# Nanobody design against a Streptomyces DUF1876 domain-containing protein

Target, the DUF1876 domain-containing protein from Streptomyces: MEAKQWTVQIYLTEDGDETHARAVLSTRDTSTLTGRGTARRNPVDRPVPEIGDELAAGRALEDLAVRLHDVATDDIIQLAGPART

Starting nanobody, numbered sequentially along the chain: QVQLVESGGGLVQPGGSLRLSCAASGSTSRIGTMGWYRQAPGEQRESVASMSYFGRARYADSVKGRFTISRDNAKNTVALQMNSLKPEDTAVYYCHAAGFLGSTFFQYWGQGTQVTVSS

All structures and binding outcomes here are computed, and however plausible, none has been measured.

## Step 1: Y53K

Binder Y53, in CDR2, hydrogen-bonds through its backbone to target D70. The modeled complex suggests that Y53K loosens binding relative to the running best, still the starting design. The variant has no reliable pose and is dropped. Lysine could in principle make the same backbone bond, so the contacts do not explain the loss.

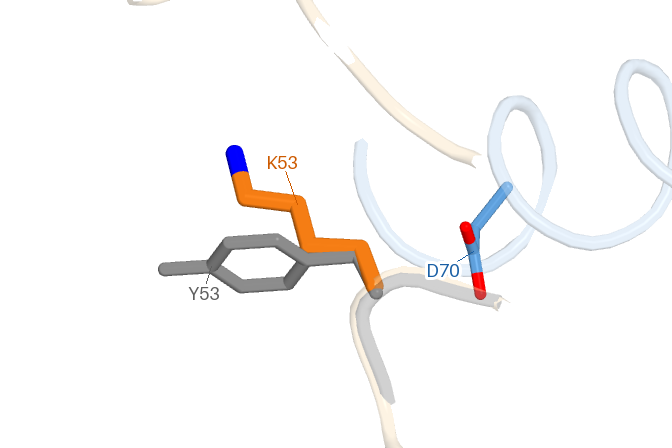
Y53K beside target D70, with the old side chain in gray, the new one in orange and target residues in blue. Each close-up shows one of several predicted models, with close polar atoms joined by dashes; the text goes by what most predictions agree on, which may be fewer bonds.

## Step 2: S52T, Y53R and F54E

These CDR2 residues all hydrogen-bond to target D70, and F54 also lies against target V66, R67 and D70. Computationally, the triple variant binds comparably to the running best, which stays in place.

T52 now rests on target D74, R53 forms a salt bridge with target D70, and E54 forms one with target R67 while sitting close to the like charge of D70. Binder F100 picks up target A72, but binder R30 leaves target V66, and binder H96 and Q107 stop packing on target P82. The new charge pairs may just offset the repulsion and lost packing.

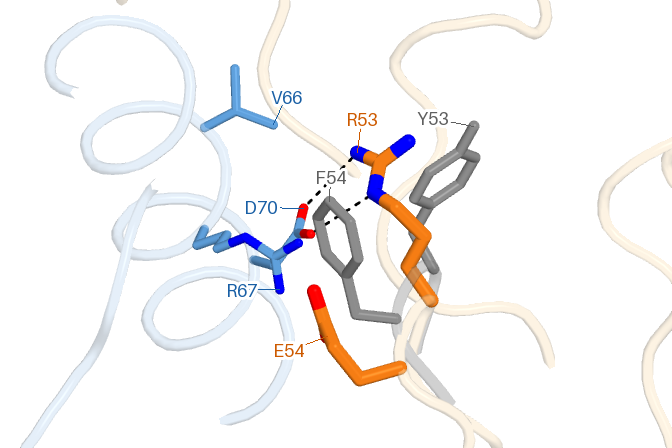
F54E and Y53R with target V66, R67 and D70.

## Step 3: S52F

This edit replaces the small CDR2 serine that hydrogen-bonds to target D70 with an aromatic ring. The binder with S52F is a weaker predicted hit than the running best, and no dependable pose emerges. Phenylalanine probably needs more room than this acidic stretch of helix allows.

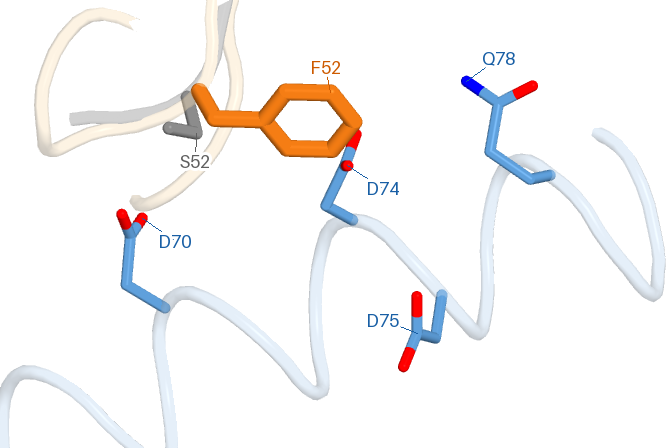
S52F, overlaid on the earlier design's pose, with target D70, D74, D75 and Q78.

## Step 4: S50M, F54G and H96R

In CDR2, S50 only grazes target D74, while F54 covers target V66, R67 and D70. In CDR3, H96 contacts target I77 and P82. Modeling suggests that these edits together loosen binding sharply against the running best, leaving the pose uncertain. Removing the ring at 54 and burying a long charged chain near I77 are both plausible costs, but neither is isolated.

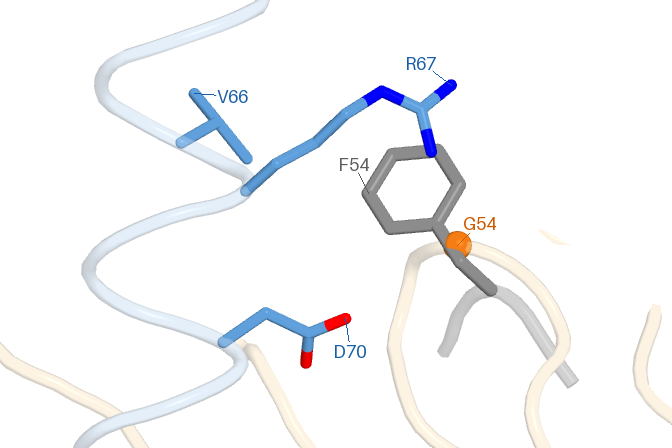
F54G with target V66, R67 and D70.

## Step 5: F54N, R58P and G99R

Besides F54 and its patch at target V66, R67 and D70, this step changes CDR2 R58, which pairs with target D74 and leans on Q78, and CDR3 G99, which brushes target T73. In the computation, the variant compares unfavorably with the running best and finds no settled pose. Proline cannot keep the salt bridge, and arginine at 99 may crowd the helix, though the blame cannot be divided.

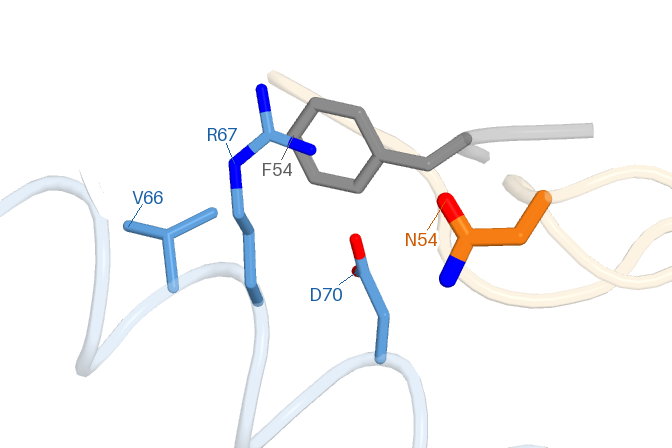
F54N with target V66, R67 and D70.

## Step 6: F100P

Binder F100, in CDR3, rests against target H69. With F100P, the binder is a much weaker predicted hit than the running best, and its placement is unreliable. Proline shortens the hydrophobic reach and restricts the backbone, either of which could keep the loop from lying along the helix.

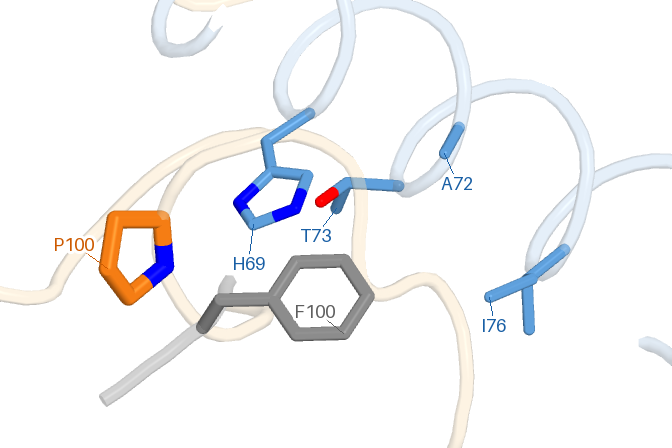
F100P, overlaid on the earlier design's pose, with target H69, A72, T73 and I76.

## Step 7: F54V, R56Q and F100P

Binder F54 covers target V66, R67 and D70, CDR2 R56 forms a salt bridge with target D74, and F100 touches target H69. The model suggests far looser binding than the running best, with no trustworthy pose. F100P alone already causes a large predicted loss, so this step says little about the other edits.

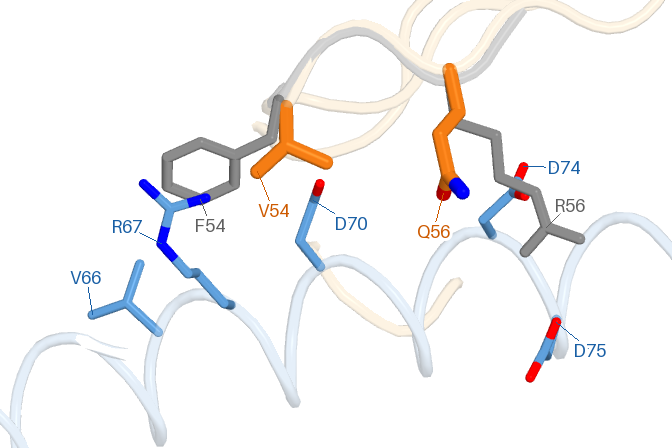
F54V and R56Q, overlaid on the earlier design's pose, with target V66, R67, D70, D74 and D75.

## Step 8: G102T

Binder G102, in CDR3, makes only glancing contact with target H69. Computationally, G102T binds less well than the running best and yields no clear pose. So light a contact does not account for the loss. The loop may need a backbone shape that glycine adopts more easily than a branched residue.

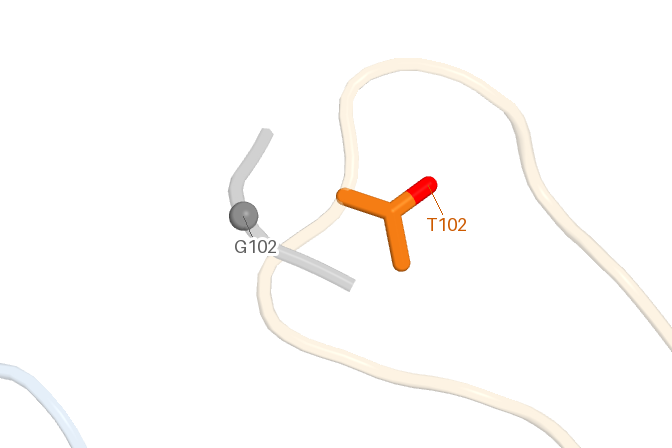
G102T, with no target residue near enough to be drawn.

## Step 9: G32D

Binder G32, in CDR1, sits just within reach of target D70. The G32D binder is predicted to be a weaker hit than the running best, again without a dependable pose. The likely difficulty is a new negative charge beside the target's own aspartate.

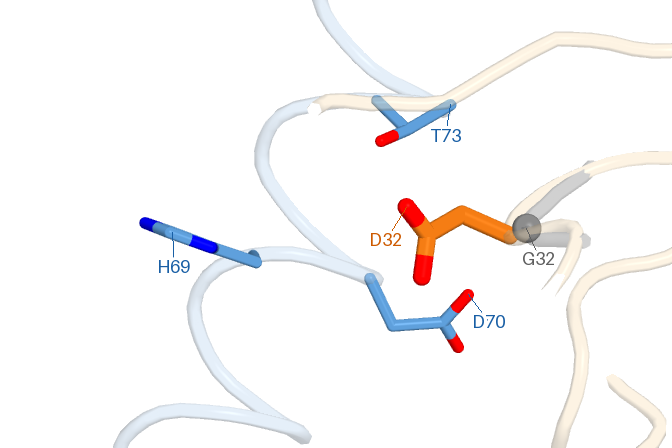
G32D, overlaid on the earlier design's pose, with target H69, D70 and T73.

## Step 10: S52N

This edit puts a larger polar group in place of the CDR2 serine bonded to target D70. The modeling indicates that S52N loosens binding relative to the running best, and the pose is unresolved. Asparagine can donate hydrogen bonds too, so size or geometry is the likelier problem, as with S52F. The starting design remains the running best.

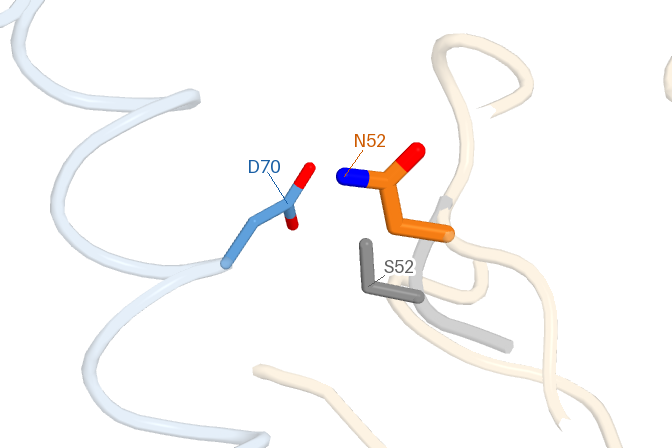
S52N with target D70.

## Step 11: F100L

The CDR3 ring that rests on target H69 becomes a smaller, branched hydrophobic side chain. Computationally, the binder carrying F100L binds favorably compared with the running best, and takes its place.

L100 settles against target T73 and I76. Binder T33 gains a hydrogen bond to target D74, binder S50 gains one to target Q78, and binder S52 now packs against D74. Packing is lost between binder R30 and target V66, binder R58 and target D74, and binder H96 and target I77. Leucine probably fits the helix surface more easily than the flat ring, while keeping the reach and backbone freedom that proline lacks.

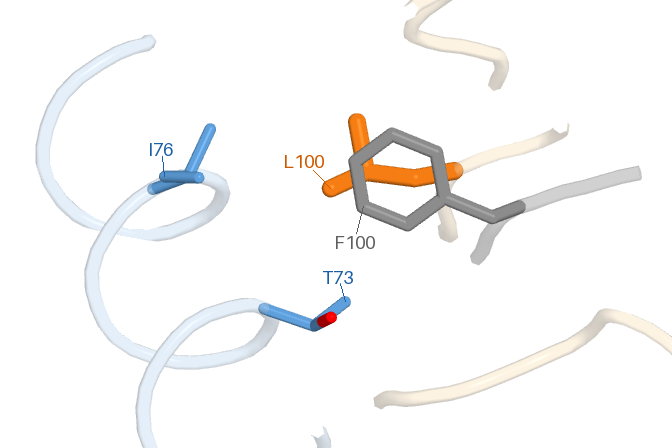
F100L with target T73 and I76, the old binder overlaid on the new pose.

## Step 12: G32N, S52G and Y53K

In the F100L design, binder G32 grazes target D70, S52 hydrogen-bonds to D70 and touches target D74, and Y53 bonds to D70 through its backbone. The binder with these edits is a stronger predicted hit than the running best, and all are carried forward.

The pose shifts. N32 hydrogen-bonds to the backbone of target H69 and to T73, and lies against D70 and T73. G52 keeps only slight contact with D70, while K53 retains the backbone bond. Binder R58 regains its packing on target D74, and binder H96 on target I77. Binder Y37 moves from target P82 to A83, and the new hydrogen bonds of binder T33 and S50 disappear.

A neutral amide at 32 plausibly offers hydrogen bonds without the repulsion expected of aspartate, and glycine at 52 may make room for the shift. No edit can take the credit alone. Y53K, unfavorable by itself in step 1, may be helpful here or merely tolerated.

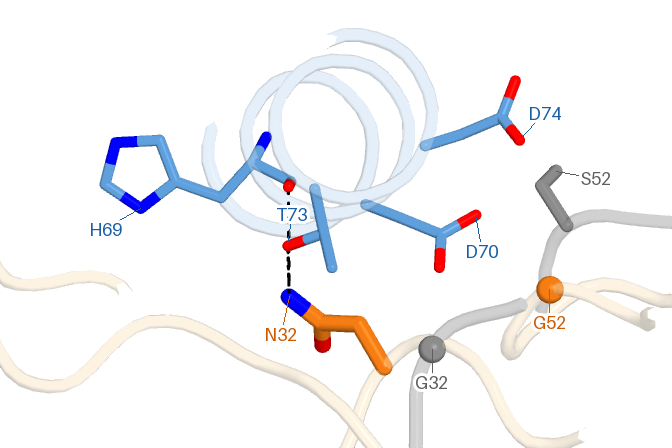
G32N and S52G with target H69, D70, T73 and D74.

## Step 13: Q107E

Binder Q107, in CDR3, starts out beside target P82 and A83 but has no stable contact in the running best. The modeled complex suggests that Q107E tightens binding, and this variant becomes the running best.

E107 forms a salt bridge with R84 in the target's terminal loop. The binder framework follows: Y37 packs against R84, R45 makes a backbone-to-backbone hydrogen bond with it, and Q44 meets target A83, which binder Y37 and W109 leave. Glutamate is nearly the same shape as glutamine, so the charge is the likely cause, perhaps holding the loop where the framework can engage it.

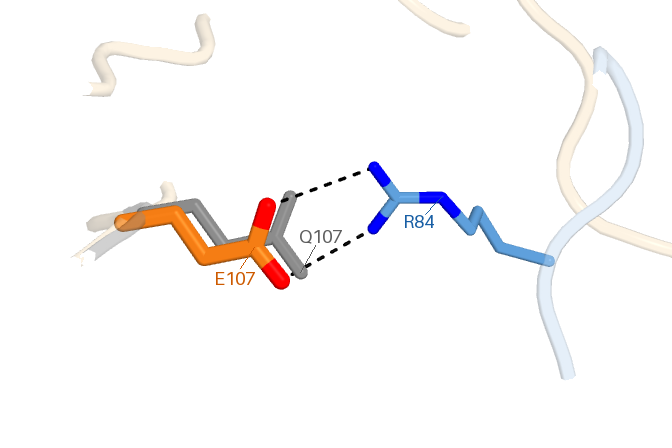
Q107E with target R84.

## Step 14: F105Y

Binder F105, in CDR3, now lies on target I76 and I77. Computationally, F105Y binds far less well than the running best, and no convincing pose remains. The only addition is a hydroxyl, which probably either crowds this hydrophobic patch or is buried without a partner.

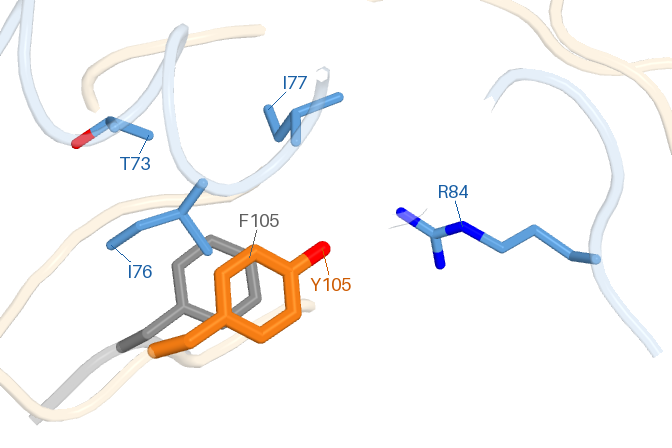
F105Y, overlaid on the earlier design's pose, with target T73, I76, I77 and R84.

## Step 15: L100E

In the current pose, binder L100 rests against target H69. The binder with L100E is a far weaker predicted hit than the running best. E100 still packs on H69 and even adds a hydrogen bond to it, so the contacts alone do not explain the drop. Pulling a carboxylate out of water, near an acidic helix, probably costs more than that bond returns.

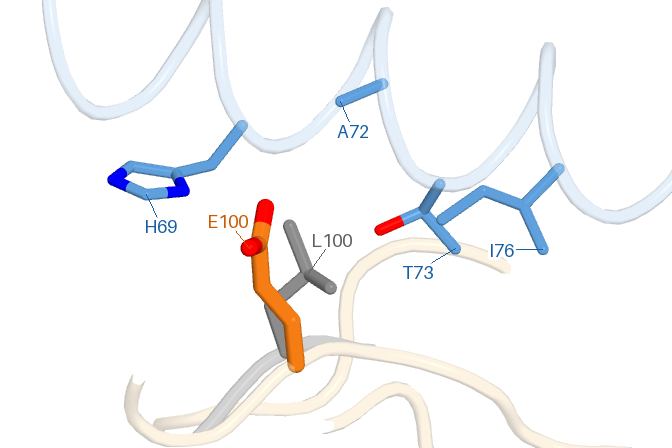
L100E with target H69, A72, T73 and I76.

## Step 16: L100S

Here the same leucine against target H69 becomes small and polar. The model suggests that L100S greatly loosens binding versus the running best.

S100 only skims target H69 and T73. Binder N32 loses its bond to the H69 backbone, and farther away binder Q44 leaves target A83 and binder S47 loses its backbone bond to target P82. Hydrophobic bulk at 100 appears to steady the whole pose, which fits the results for proline and glutamate too.

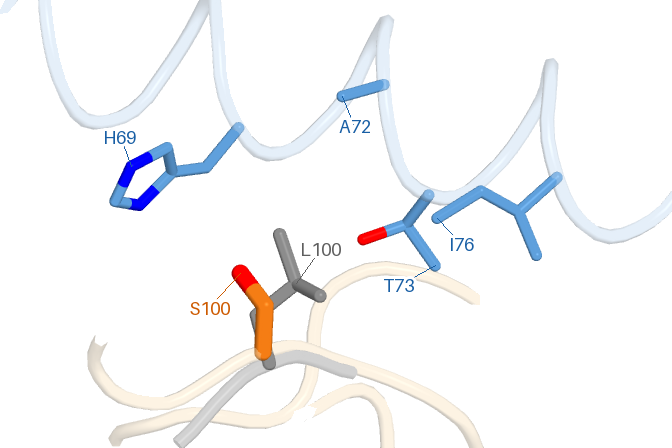
L100S with target H69, A72, T73 and I76.

## Step 17: R56K

Binder R56, in CDR2, forms a salt bridge with target D74. Computationally, R56K binds about as well as the running best and is not adopted. K56 hardly reaches D74, yet losing the bridge costs little, perhaps because the positive charge remains nearby and binder R58 can also pair with D74.

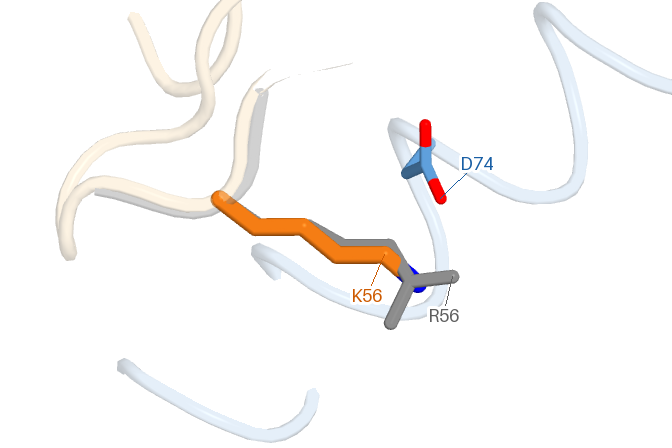
R56K with target D74.

## The resulting design

The best design overall comes from step 13 and carries G32N, S52G, Y53K, F100L and Q107E. Its predicted binding is far better than that of the start, though its modeled interface is only moderately certain.

Its sequence: QVQLVESGGGLVQPGGSLRLSCAASGSTSRINTMGWYRQAPGEQRESVASMGKFGRARYADSVKGRFTISRDNAKNTVALQMNSLKPEDTAVYYCHAAGLLGSTFFEYWGQGTQVTVSS

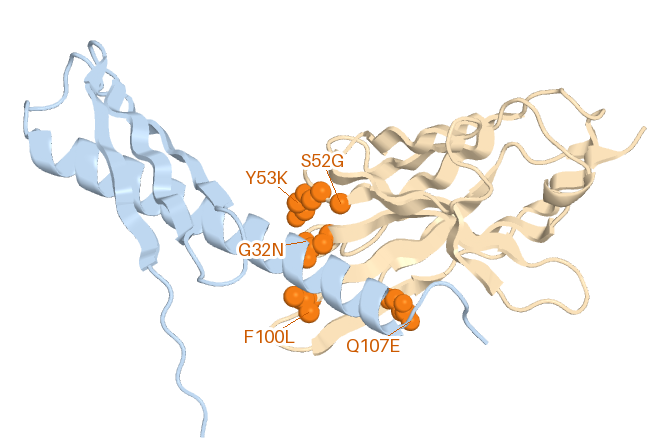
The whole final complex, with the target in pale blue, the binder in pale orange and the side chains that differ from the start as orange spheres.

## What this target wants

The predictions favor a binder that covers the target helix from V66 to Q78 and holds the following loop around P82, A83 and R84.

Along the helix, they favor hydrophobic CDR3 side chains of the right shape: leucine at binder 100 near target H69, and phenylalanine at binder 105 on target I76 and I77. Binder T33, H96 and A98 also surround I77. Binder F54 covers target V66, R67 and D70, though it is never changed alone and a combination containing F54E comes out level.

Near target D70 and D74, the predictions favor neutral hydrogen-bonding groups and positive charge. Binder N32, G52 and K53 are supported as a set, and binder R56 and R58 pair with D74, with lysine tolerated at 56. At the loop, they favor glutamate at binder 107 opposite target R84, backed by framework residues Y37, Q44, R45, S47 and W109.

The predictions disfavor proline, serine or glutamate at binder 100 and tyrosine at 105 most strongly. They also argue against aspartate at 32, phenylalanine or asparagine at 52, and threonine in place of G102.